Q: A tryptophan in a loop of the target, a cupin domain-containing protein from Catenibacterium, meets both chains of this antibody Fv.

The target is: MNYTLEDIKKQSPYPIGELNTAYAKYFVGNSYLYSINNQEVNISNVTFEPGCRNNWHIHHGAGQILLCTAGRGYYQEWGKPAQELNVGDTVYIAPEIKHWHGAAPESYFVHIAESVPNENASNEWLEAVDEEEYLKLK

The starting design is: VH: EVQLVQSGAEVKKPGSSVKVSCKASGGTFSDVVISWVRQAPGQGLEWMGGIIPIEDTTNYAQKFQGRVTITADESTSTAYMELSSLRSEDTAVYYCARYDLRRLIFDSWGQGTLVTVSS VL: NFMLTQPHSVSESPGKTVTISCTRSSGSSGRSFVYWYQQRPGSAPTTVIYRGNKRPSGVPDRFSGSIDSSSNSASLTISGLKTEDEADYYCQSDGRRPYEMVFGGGTKLTVL

In silico complex, binder last:
């Protein structure tokens, strides 16, 4: 099922927030960030427009947890089939795993992102997801 | 350390098929890709396709789509590559290689299997 | 898909340093990993560099890899050349589809 902006506004209790310009070069399409909490645990609400996805990347030193709260998206580890993400799904992204996530091609997608701060953590941004392969996901 | 042992050399006639086996020892088929790469005499390396054995998912190079079938038997830790409608230009050494999806490295190559296609 | 271009051959004297280039024909946003394989005559390839600049266990530290995203290229550098380093060297990058491998044409290294 494909979800509109009005759909995800009803489903998500958190604001969409601001256009993600800081990381835009590592994304195809537009995403938005709203900081929910930055004390002890970093928690953000992340909204992806239809077709928006990040590049392949690796988290070093710390993992990330995604709580899927609205819309429909995908998560894929390198070399494995993409996993569809729906409301209520939880994804643990382990450190050192090459992966991407984003919205379905024709649906909005919203998740909460959670991470524990680690001064030695970093992100390694890699190539864009192949558009032809991405569009096959529907 | 994982070792990949391939089946022996084969001589085939044009139009026939060949099936090469690749048996892994000393490791698991969890979170790996078994890839098939060939090398014609005096030529470079050419990817043919690969399989994630535990998920039974495959991907093939477009050049070989329709002629190549890659399978795996998880219970015997053995992968297979079958190439049909053989031509003289399919004469090559065929390698399997094991890609560790967690470490992102090809950590083992088979010894190679020479397939000669001649009339 | 894209192509990876390597010099056909390089040569250098024992004890010296050689660099083998690997240039990607078309740019893309982001950067995929580059791998390097050594193949001696009659033998299977072996991995000498993975993920751009990492060495597998057992590969001497005189082998090093680097990536230059601005020029869409990668390099294999072998210092302190030994005659045993005479081999064919292939770069390889991940292709557009999962598990897809794109190989360079190979470089014959001669140690004079």
């Amino acid at each position: 099922m494909n979800y509109t902006l009005e759909d995800i506004k009803k489903q998500s209790p958190y604001p969409i927030g601001e256009l993600n310009t800081a990381y835009a070069k590592y994304f195809v399409g537009n995403s938005y960030l709203y900081s929910i909490n930055n004390q002890e645990v970093n928690i953000s609400n992340v909204t992806f427009e239809p077709g928006c996805r990040n590049n392949w990347h690796i988290h070093h030193g710390a993992g990330q947890i995604l709580l899927c709260t609205a819309g429909r998206g995908y998560y894929q580890e390198w070399g494995k089939p993409a996993q569809e993400l729906n409301v209520g799904d939880t994804v643990y992204i382990a450190p050192e795993i090459k992966h991407w996530h984003g919205a379905a091609p024709e649906s909005y997608f919203v998740h909460i992102a959670e991470s524990v701060p680690n001064e030695n953590a970093s992100n390694e941004w890699l190539e864009a997801v192949d558009e032809e392969e991405y569009l096959k996901l529907k | 350390e994982v070792q990949l042992v391939q089946s022996g050399a084969e001589v085939k006639k044009p139009g026939s098929s060949v099936k090469v086996s690749c048996k892994a020892s000393g490791g698991t088929f969890s979170d790996v890709v078994i890839s098939w790469v060939r090398q014609a005499p005096g030529q470079g390396l050419e990817w043919m396709g690969g399989i994630i054995p535990i998920e039974d998912t495959t991907n093939y190079a477009q050049k070989f789509q329709g002629r190549v079938t890659i399978t795996a038997d998880e219970s015997t830790s053995t992968a297979y590559m079958e190439l049909s409608s053989l031509r003289s230009e399919d004469t090559a050494v065929y390698y399997c290689a094991r890609y560790d999806l967690r470490r992102l490295i090809f950590d083992s190559w088979g010894q190679g299997t020479l397939v000669t296609v001649s009339s | 898909n894209f192509m990876l271009t390597q010099p056909h051959s390089v040569s250098e004297s024992p004890g010296k340093t050689v660099t083998i280039s690997c240039t990607r024909s078309s740019g893309s946003s982001g950067r995929s990993f580059v791998y390097w394989y050594q193949q001696r005559p009659g033998s299977a390839p072996t991995t000498v560099i993975y993920r751009g600049n990492k060495r597998p266990s057992g590969v001497p530290d005189r082998f090093s890899g680097s990536i230059d995203s601005s020029s869409n290229s990668a390099s294999l550098t072998i210092s302190g050349l030994k005659t045993e380093d005479e081999a064919d060297y292939y770069c390889q990058s991940d292709g557009r589809r999962p598990y897809e491998m794109v190989f360079g044409g190979g470089t014959k290294l001669t140690v004079l």

How do they fit together?

A: Every structure and outcome here is computed, and none has been confirmed by experiment. HC and LC mark the binder's heavy and light chains, each numbered sequentially; unmarked residues are the target's. That tryptophan, Trp78, lies against HC Leu101 and LC Asp94. Nearby, Lys80 forms a salt bridge with HC Asp31, while CDR-L1 runs along Glu124 to Ala128.

Q: Might the variant with LC Arg31→Val and LC Tyr99→Ile be expected to bind more poorly?

A: Yes, poorer binding is expected. Originally, LC Arg31 makes a backbone-to-backbone hydrogen bond with Glu127, and LC Tyr99 rests on Gly79. The variant cannot be placed reliably, so its contacts offer no explanation.

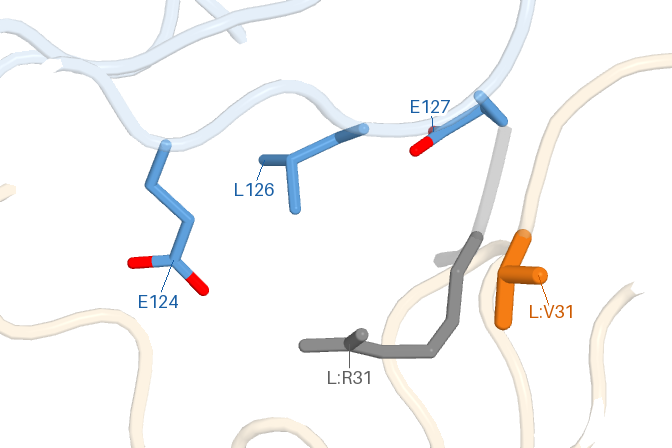
LC Arg31→Val near Glu124, Leu126 and Glu127, with the old side chain gray, the new one orange and target residues blue. The close-ups each come from a single predicted structure, whose polar contacts are dashed; the text counts only contacts that most of the models share.

Q: Does LC Arg31→Lys with LC Pro98→Gly make the binder stickier?

A: No, it is predicted to be about equally sticky, so the start remains the current lead. The lysine leans on Leu126 in place of the Glu127 hydrogen bond. The proline grazes Gln76, Trp78 and Gly79, the glycine only Trp78. LC Phe33 also loses Ile58 and Glu124, and LC Asp94 its salt bridge to Lys98, at no evident net cost.

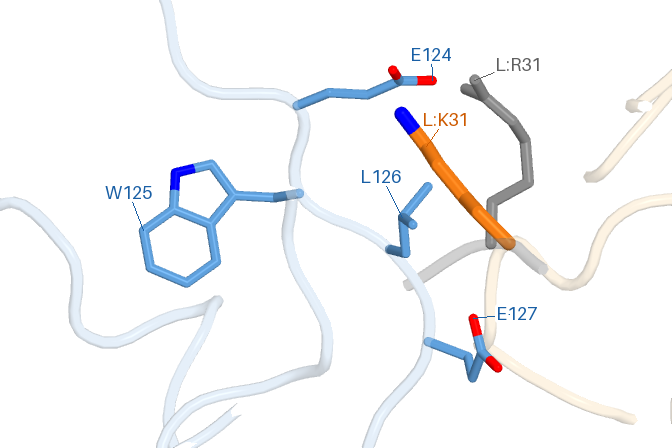
LC Arg31→Lys beside the target's Glu124 to Glu127.

Q: True or false: HC Glu55→Arg with HC Tyr99→Ala would boost affinity.

A: False; predicted affinity goes down. The glutamate skims Lys80 and Pro81, and the tyrosine skims Trp78. An arginine might repel Lys80, and an alanine might leave a cavity, but the variant's position is too uncertain to tell.

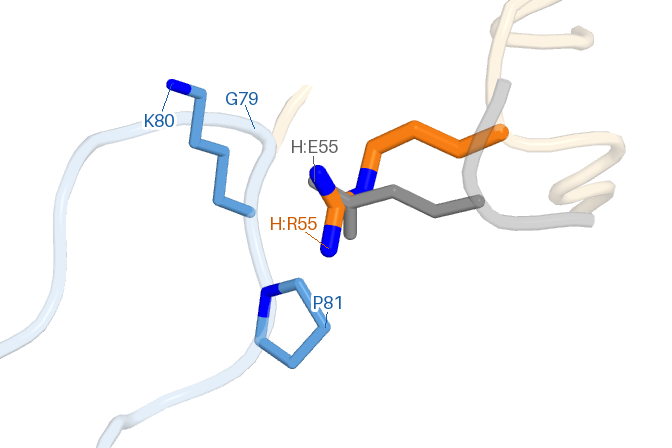
HC Glu55→Arg near the target's Gly79, Lys80 and Pro81.

Q: Weaker or stronger: the binder with HC Thr57→Tyr?

A: Neither, by prediction, and the change is not kept. In CDR-H2, the threonine hardly reaches Pro81, whereas the tyrosine settles against it. HC Tyr99 also closes on Trp78, yet the extra contact brings no clear benefit.

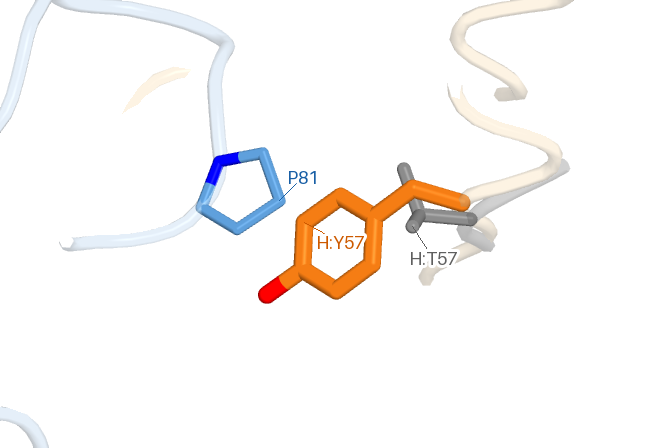
HC Thr57→Tyr beside the target's Pro81.

Q: Might LC Phe33→Leu be expected to weaken binding?

A: No; predicted binding is similar, and the current lead stays. The phenylalanine spans Ile58, Glu124 and Leu126, while the smaller leucine keeps only Leu126. Elsewhere, LC Arg51 gains a salt bridge to Glu96 and LC Pro98 meets Trp56, which may compensate.

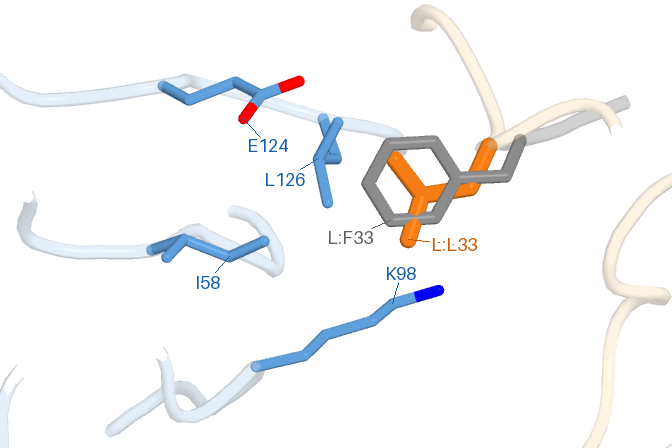
LC Phe33→Leu among the target's Ile58, Lys98, Glu124 and Leu126.

Q: Do HC Tyr99→Phe and LC Arg51→Trp make it stickier?

A: No, far less sticky in the prediction. The tyrosine brushes Trp78, and the CDR-L2 arginine sits at the edge of Ile58, His60 and Glu124. No dependable arrangement emerges for the variant. A bulky, neutral ring may suit the acidic neighborhood poorly, but this trial cannot separate the two changes.

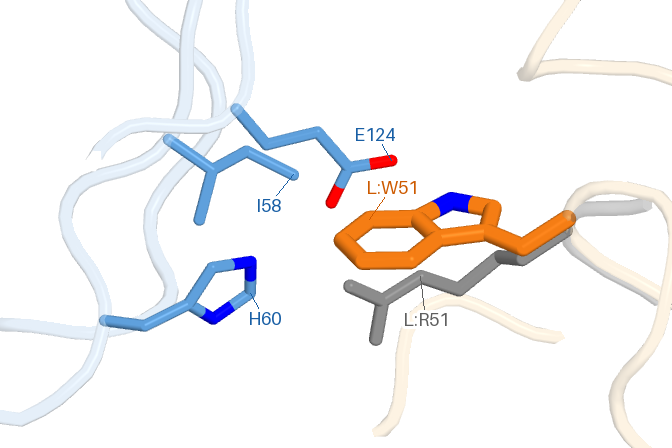
LC Arg51→Trp near the target's Ile58, His60 and Glu124, with the variant laid onto the earlier design's pose.

Q: True or false: LC Tyr99→Gly would raise affinity.

A: True, predicted affinity rises greatly, and this becomes the current lead. The CDR-L3 tyrosine presses on Gly79; the glycine only grazes it and Trp78. HC Asn59 now hydrogen-bonds to the Gly79 backbone, LC Pro98 reaches Trp56, and HC Glu55 takes over the Lys80 salt bridge from HC Asp31. HC Ile52 loses Gly79, and HC Leu101 loses Trp78. Removing the ring plausibly relieves crowding and lets the loops resettle.

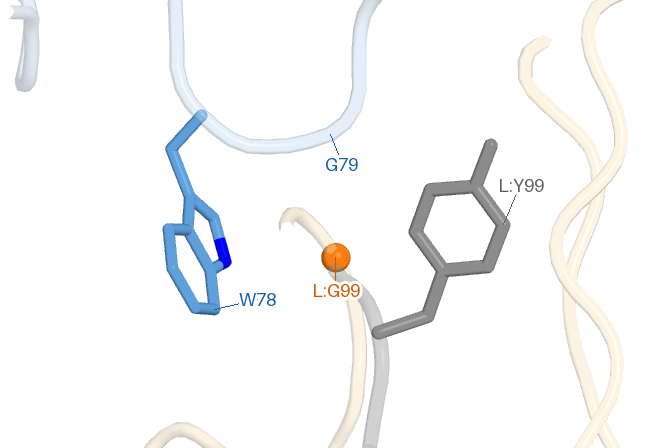
LC Tyr99→Gly beside the target's Trp78 and Gly79.

Q: Weaker or stronger with HC Ile52→Asn and HC Thr57→Tyr?

A: Stronger, as modelled, and both changes carry forward. The isoleucine lies against Lys80, whereas the asparagine hydrogen-bonds to the backbone of Gly79, which has no side chain to shield it. The tyrosine turns a glancing contact into coverage of Gly79, Lys80 and Pro81. HC Asp31 reclaims the salt bridge from HC Glu55, which gains Pro81; HC Leu101 regains Trp78; and HC Asn59 loses its bond. The tyrosine alone makes little difference in the starting design, so the gain may reflect the asparagine, the pairing or the altered surroundings.

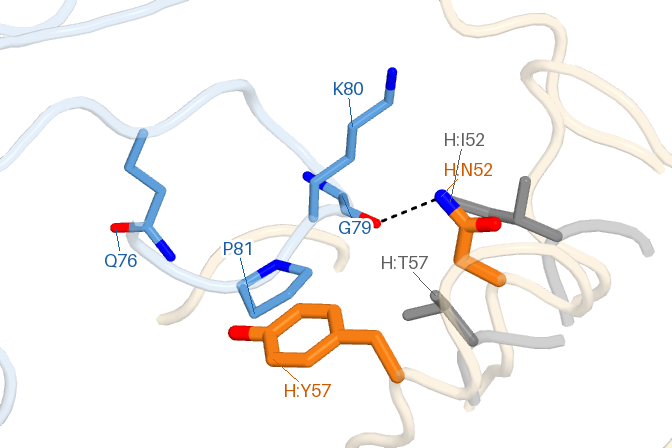
HC Thr57→Tyr and HC Ile52→Asn around the target's Gln76, Gly79, Lys80 and Pro81.

Q: Might HC Phe106→Ile with LC Phe33→Leu be expected to bind more poorly?

A: No; it is expected to bind better, and both join the current lead. HC position 106 has no lasting target contact with either side chain. LC Leu33 again keeps Leu126 and gives up Ile58 and Glu124, but now HC Leu104 reaches Ile58. An indirect adjustment of CDR-H3 is possible, though neither change can be credited alone.

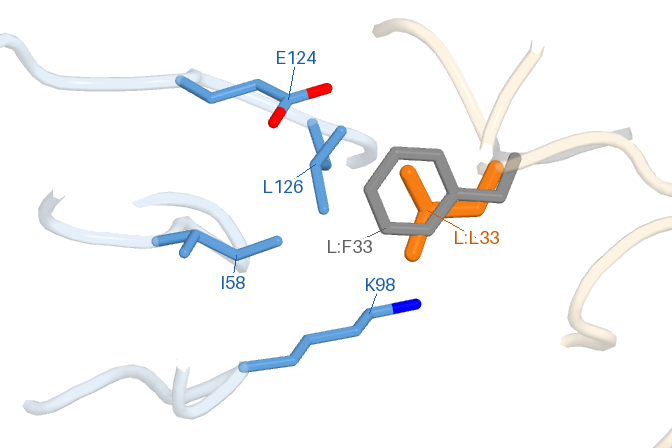
LC Phe33→Leu with the target's Ile58, Lys98, Glu124 and Leu126.

Q: Does HC Asp31→Ile with LC Glu100→Lys make it stickier?

A: No, it is computed to be less sticky. The isoleucine cannot keep the aspartate's salt bridge to Lys80 and finds no steady partner. LC position 100 just brushes Trp78 either way. The lost bridge or the charge reversal may outweigh new bridges from HC Glu55 to Lys80 and LC Arg97 to Glu133.

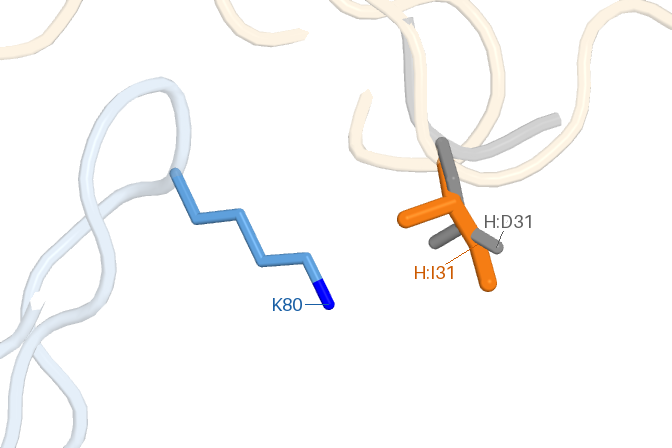
HC Asp31→Ile near the target's Lys80.

Q: True or false: HC Glu55→Asp with HC Leu104→Trp would boost affinity.

A: False; modelled affinity falls. The aspartate stays against Lys80 and forms a salt bridge there, but leaves Pro81. The tryptophan keeps the leucine's contacts with Ile58 and Lys98, adding Trp78, Ile97 and a hydrogen bond to the Glu96 backbone. However, HC Leu101 loses Trp78, and the bridges from HC Asp31 to Lys80 and LC Arg51 to Glu96 disappear. The newcomers seem to displace useful neighbors.

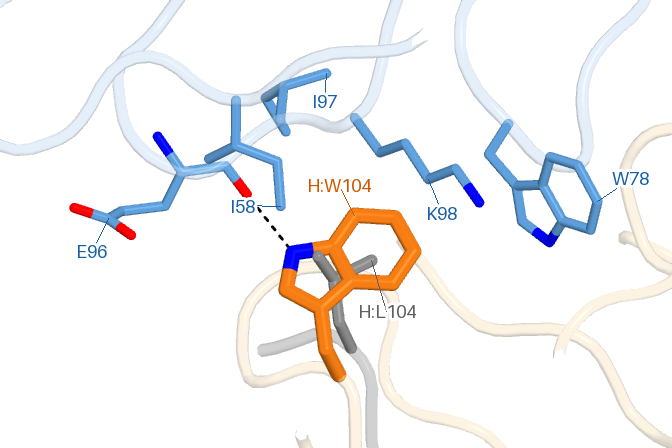
HC Leu104→Trp among the target's Ile58, Trp78, Glu96, Ile97 and Lys98.

Q: Weaker or stronger with HC Glu55→Thr and HC Arg102→Phe?

A: Weaker, the prediction says. The threonine keeps Pro81 but lacks the glutamate's contact with Lys80. The arginine skirts Glu96 and Ile97, while the phenylalanine rests on Ile97; LC Arg51 also gains a hydrogen bond to His60. Each change removes a charge near an opposite one on the target, which may explain the drop.

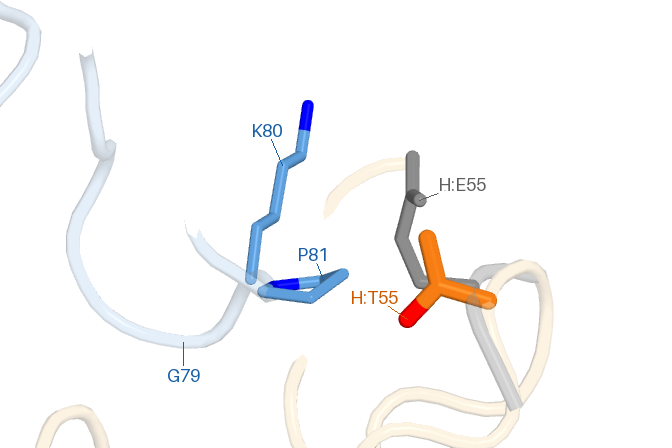
HC Glu55→Thr beside the target's Gly79, Lys80 and Pro81.

Q: Might HC Val33→Tyr with LC Ser32→Ile be expected to weaken binding?

A: No; similar binding is expected, and neither is kept. The larger side chains firm up faint contacts with Gly79 and Glu127, respectively, and LC Arg31 gains Leu126. The contacts do not explain why no benefit follows.

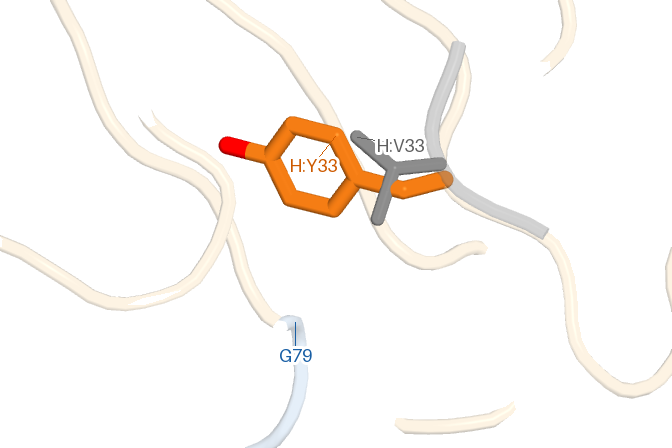
HC Val33→Tyr next to the target's Gly79.

Q: Does LC Glu100→Phe make the binder stickier?

A: No, about equally sticky as modelled, so the current lead stands. Both side chains only graze Trp78. HC Arg102 settles on Ile97 and LC Arg97 bridges to Glu133, with little apparent effect.

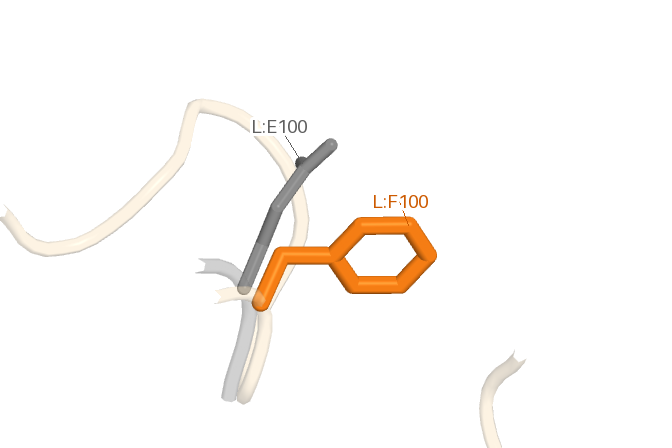
LC Glu100→Phe, with no target residue close enough to be drawn.

Q: Which design comes out best overall?

A: The one combining LC Tyr99→Gly, HC Ile52→Asn, HC Thr57→Tyr, HC Phe106→Ile and LC Phe33→Leu. It is predicted to bind far better than the start, with a confidently modelled interface.

Its sequence is: VH: EVQLVQSGAEVKKPGSSVKVSCKASGGTFSDVVISWVRQAPGQGLEWMGGINPIEDYTNYAQKFQGRVTITADESTSTAYMELSSLRSEDTAVYYCARYDLRRLIIDSWGQGTLVTVSS VL: NFMLTQPHSVSESPGKTVTISCTRSSGSSGRSLVYWYQQRPGSAPTTVIYRGNKRPSGVPDRFSGSIDSSSNSASLTISGLKTEDEADYYCQSDGRRPGEMVFGGGTKLTVL

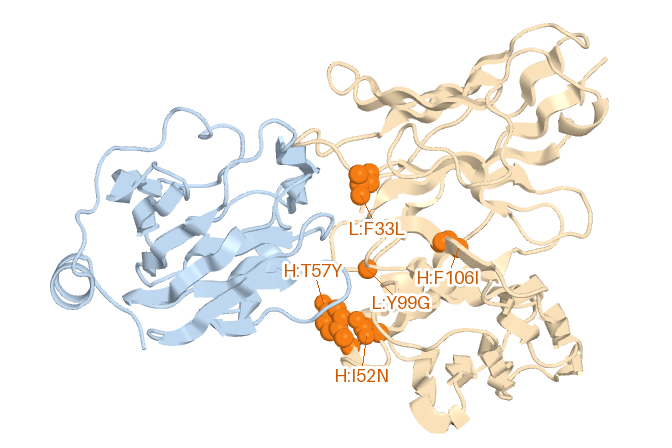
The whole final complex, with the target pale blue, the binder pale orange and side chains that differ from the start as orange spheres.

Q: What does this target want from a binder?

A: The predictions favor a close but uncrowded fit around the loop from Trp78 to Pro81. Glycine rather than tyrosine at LC position 99 is the clearest single preference. Alongside it, they favor polar HC Asn52 at the Gly79 backbone together with aromatic HC Tyr57, acidic HC Asp31 and HC Glu55 around Lys80, and HC Leu101 and LC Pro98 against Trp78.

Beyond that loop, the favored design uses moderate-sized hydrophobic residues, with HC Leu104 on Ile58 and LC Leu33 on Leu126, while LC Arg31 bonds backbone to backbone with Glu127. It also matches charges: LC Arg51 with Glu96 and Glu124, LC Asp94 with Lys98, and LC Arg96 with Asp130.

The predictions discourage removing the acids near Lys80 or putting tryptophan at LC position 51 or HC position 104, though each warning comes from paired changes. Added contact alone does not reliably improve predicted binding.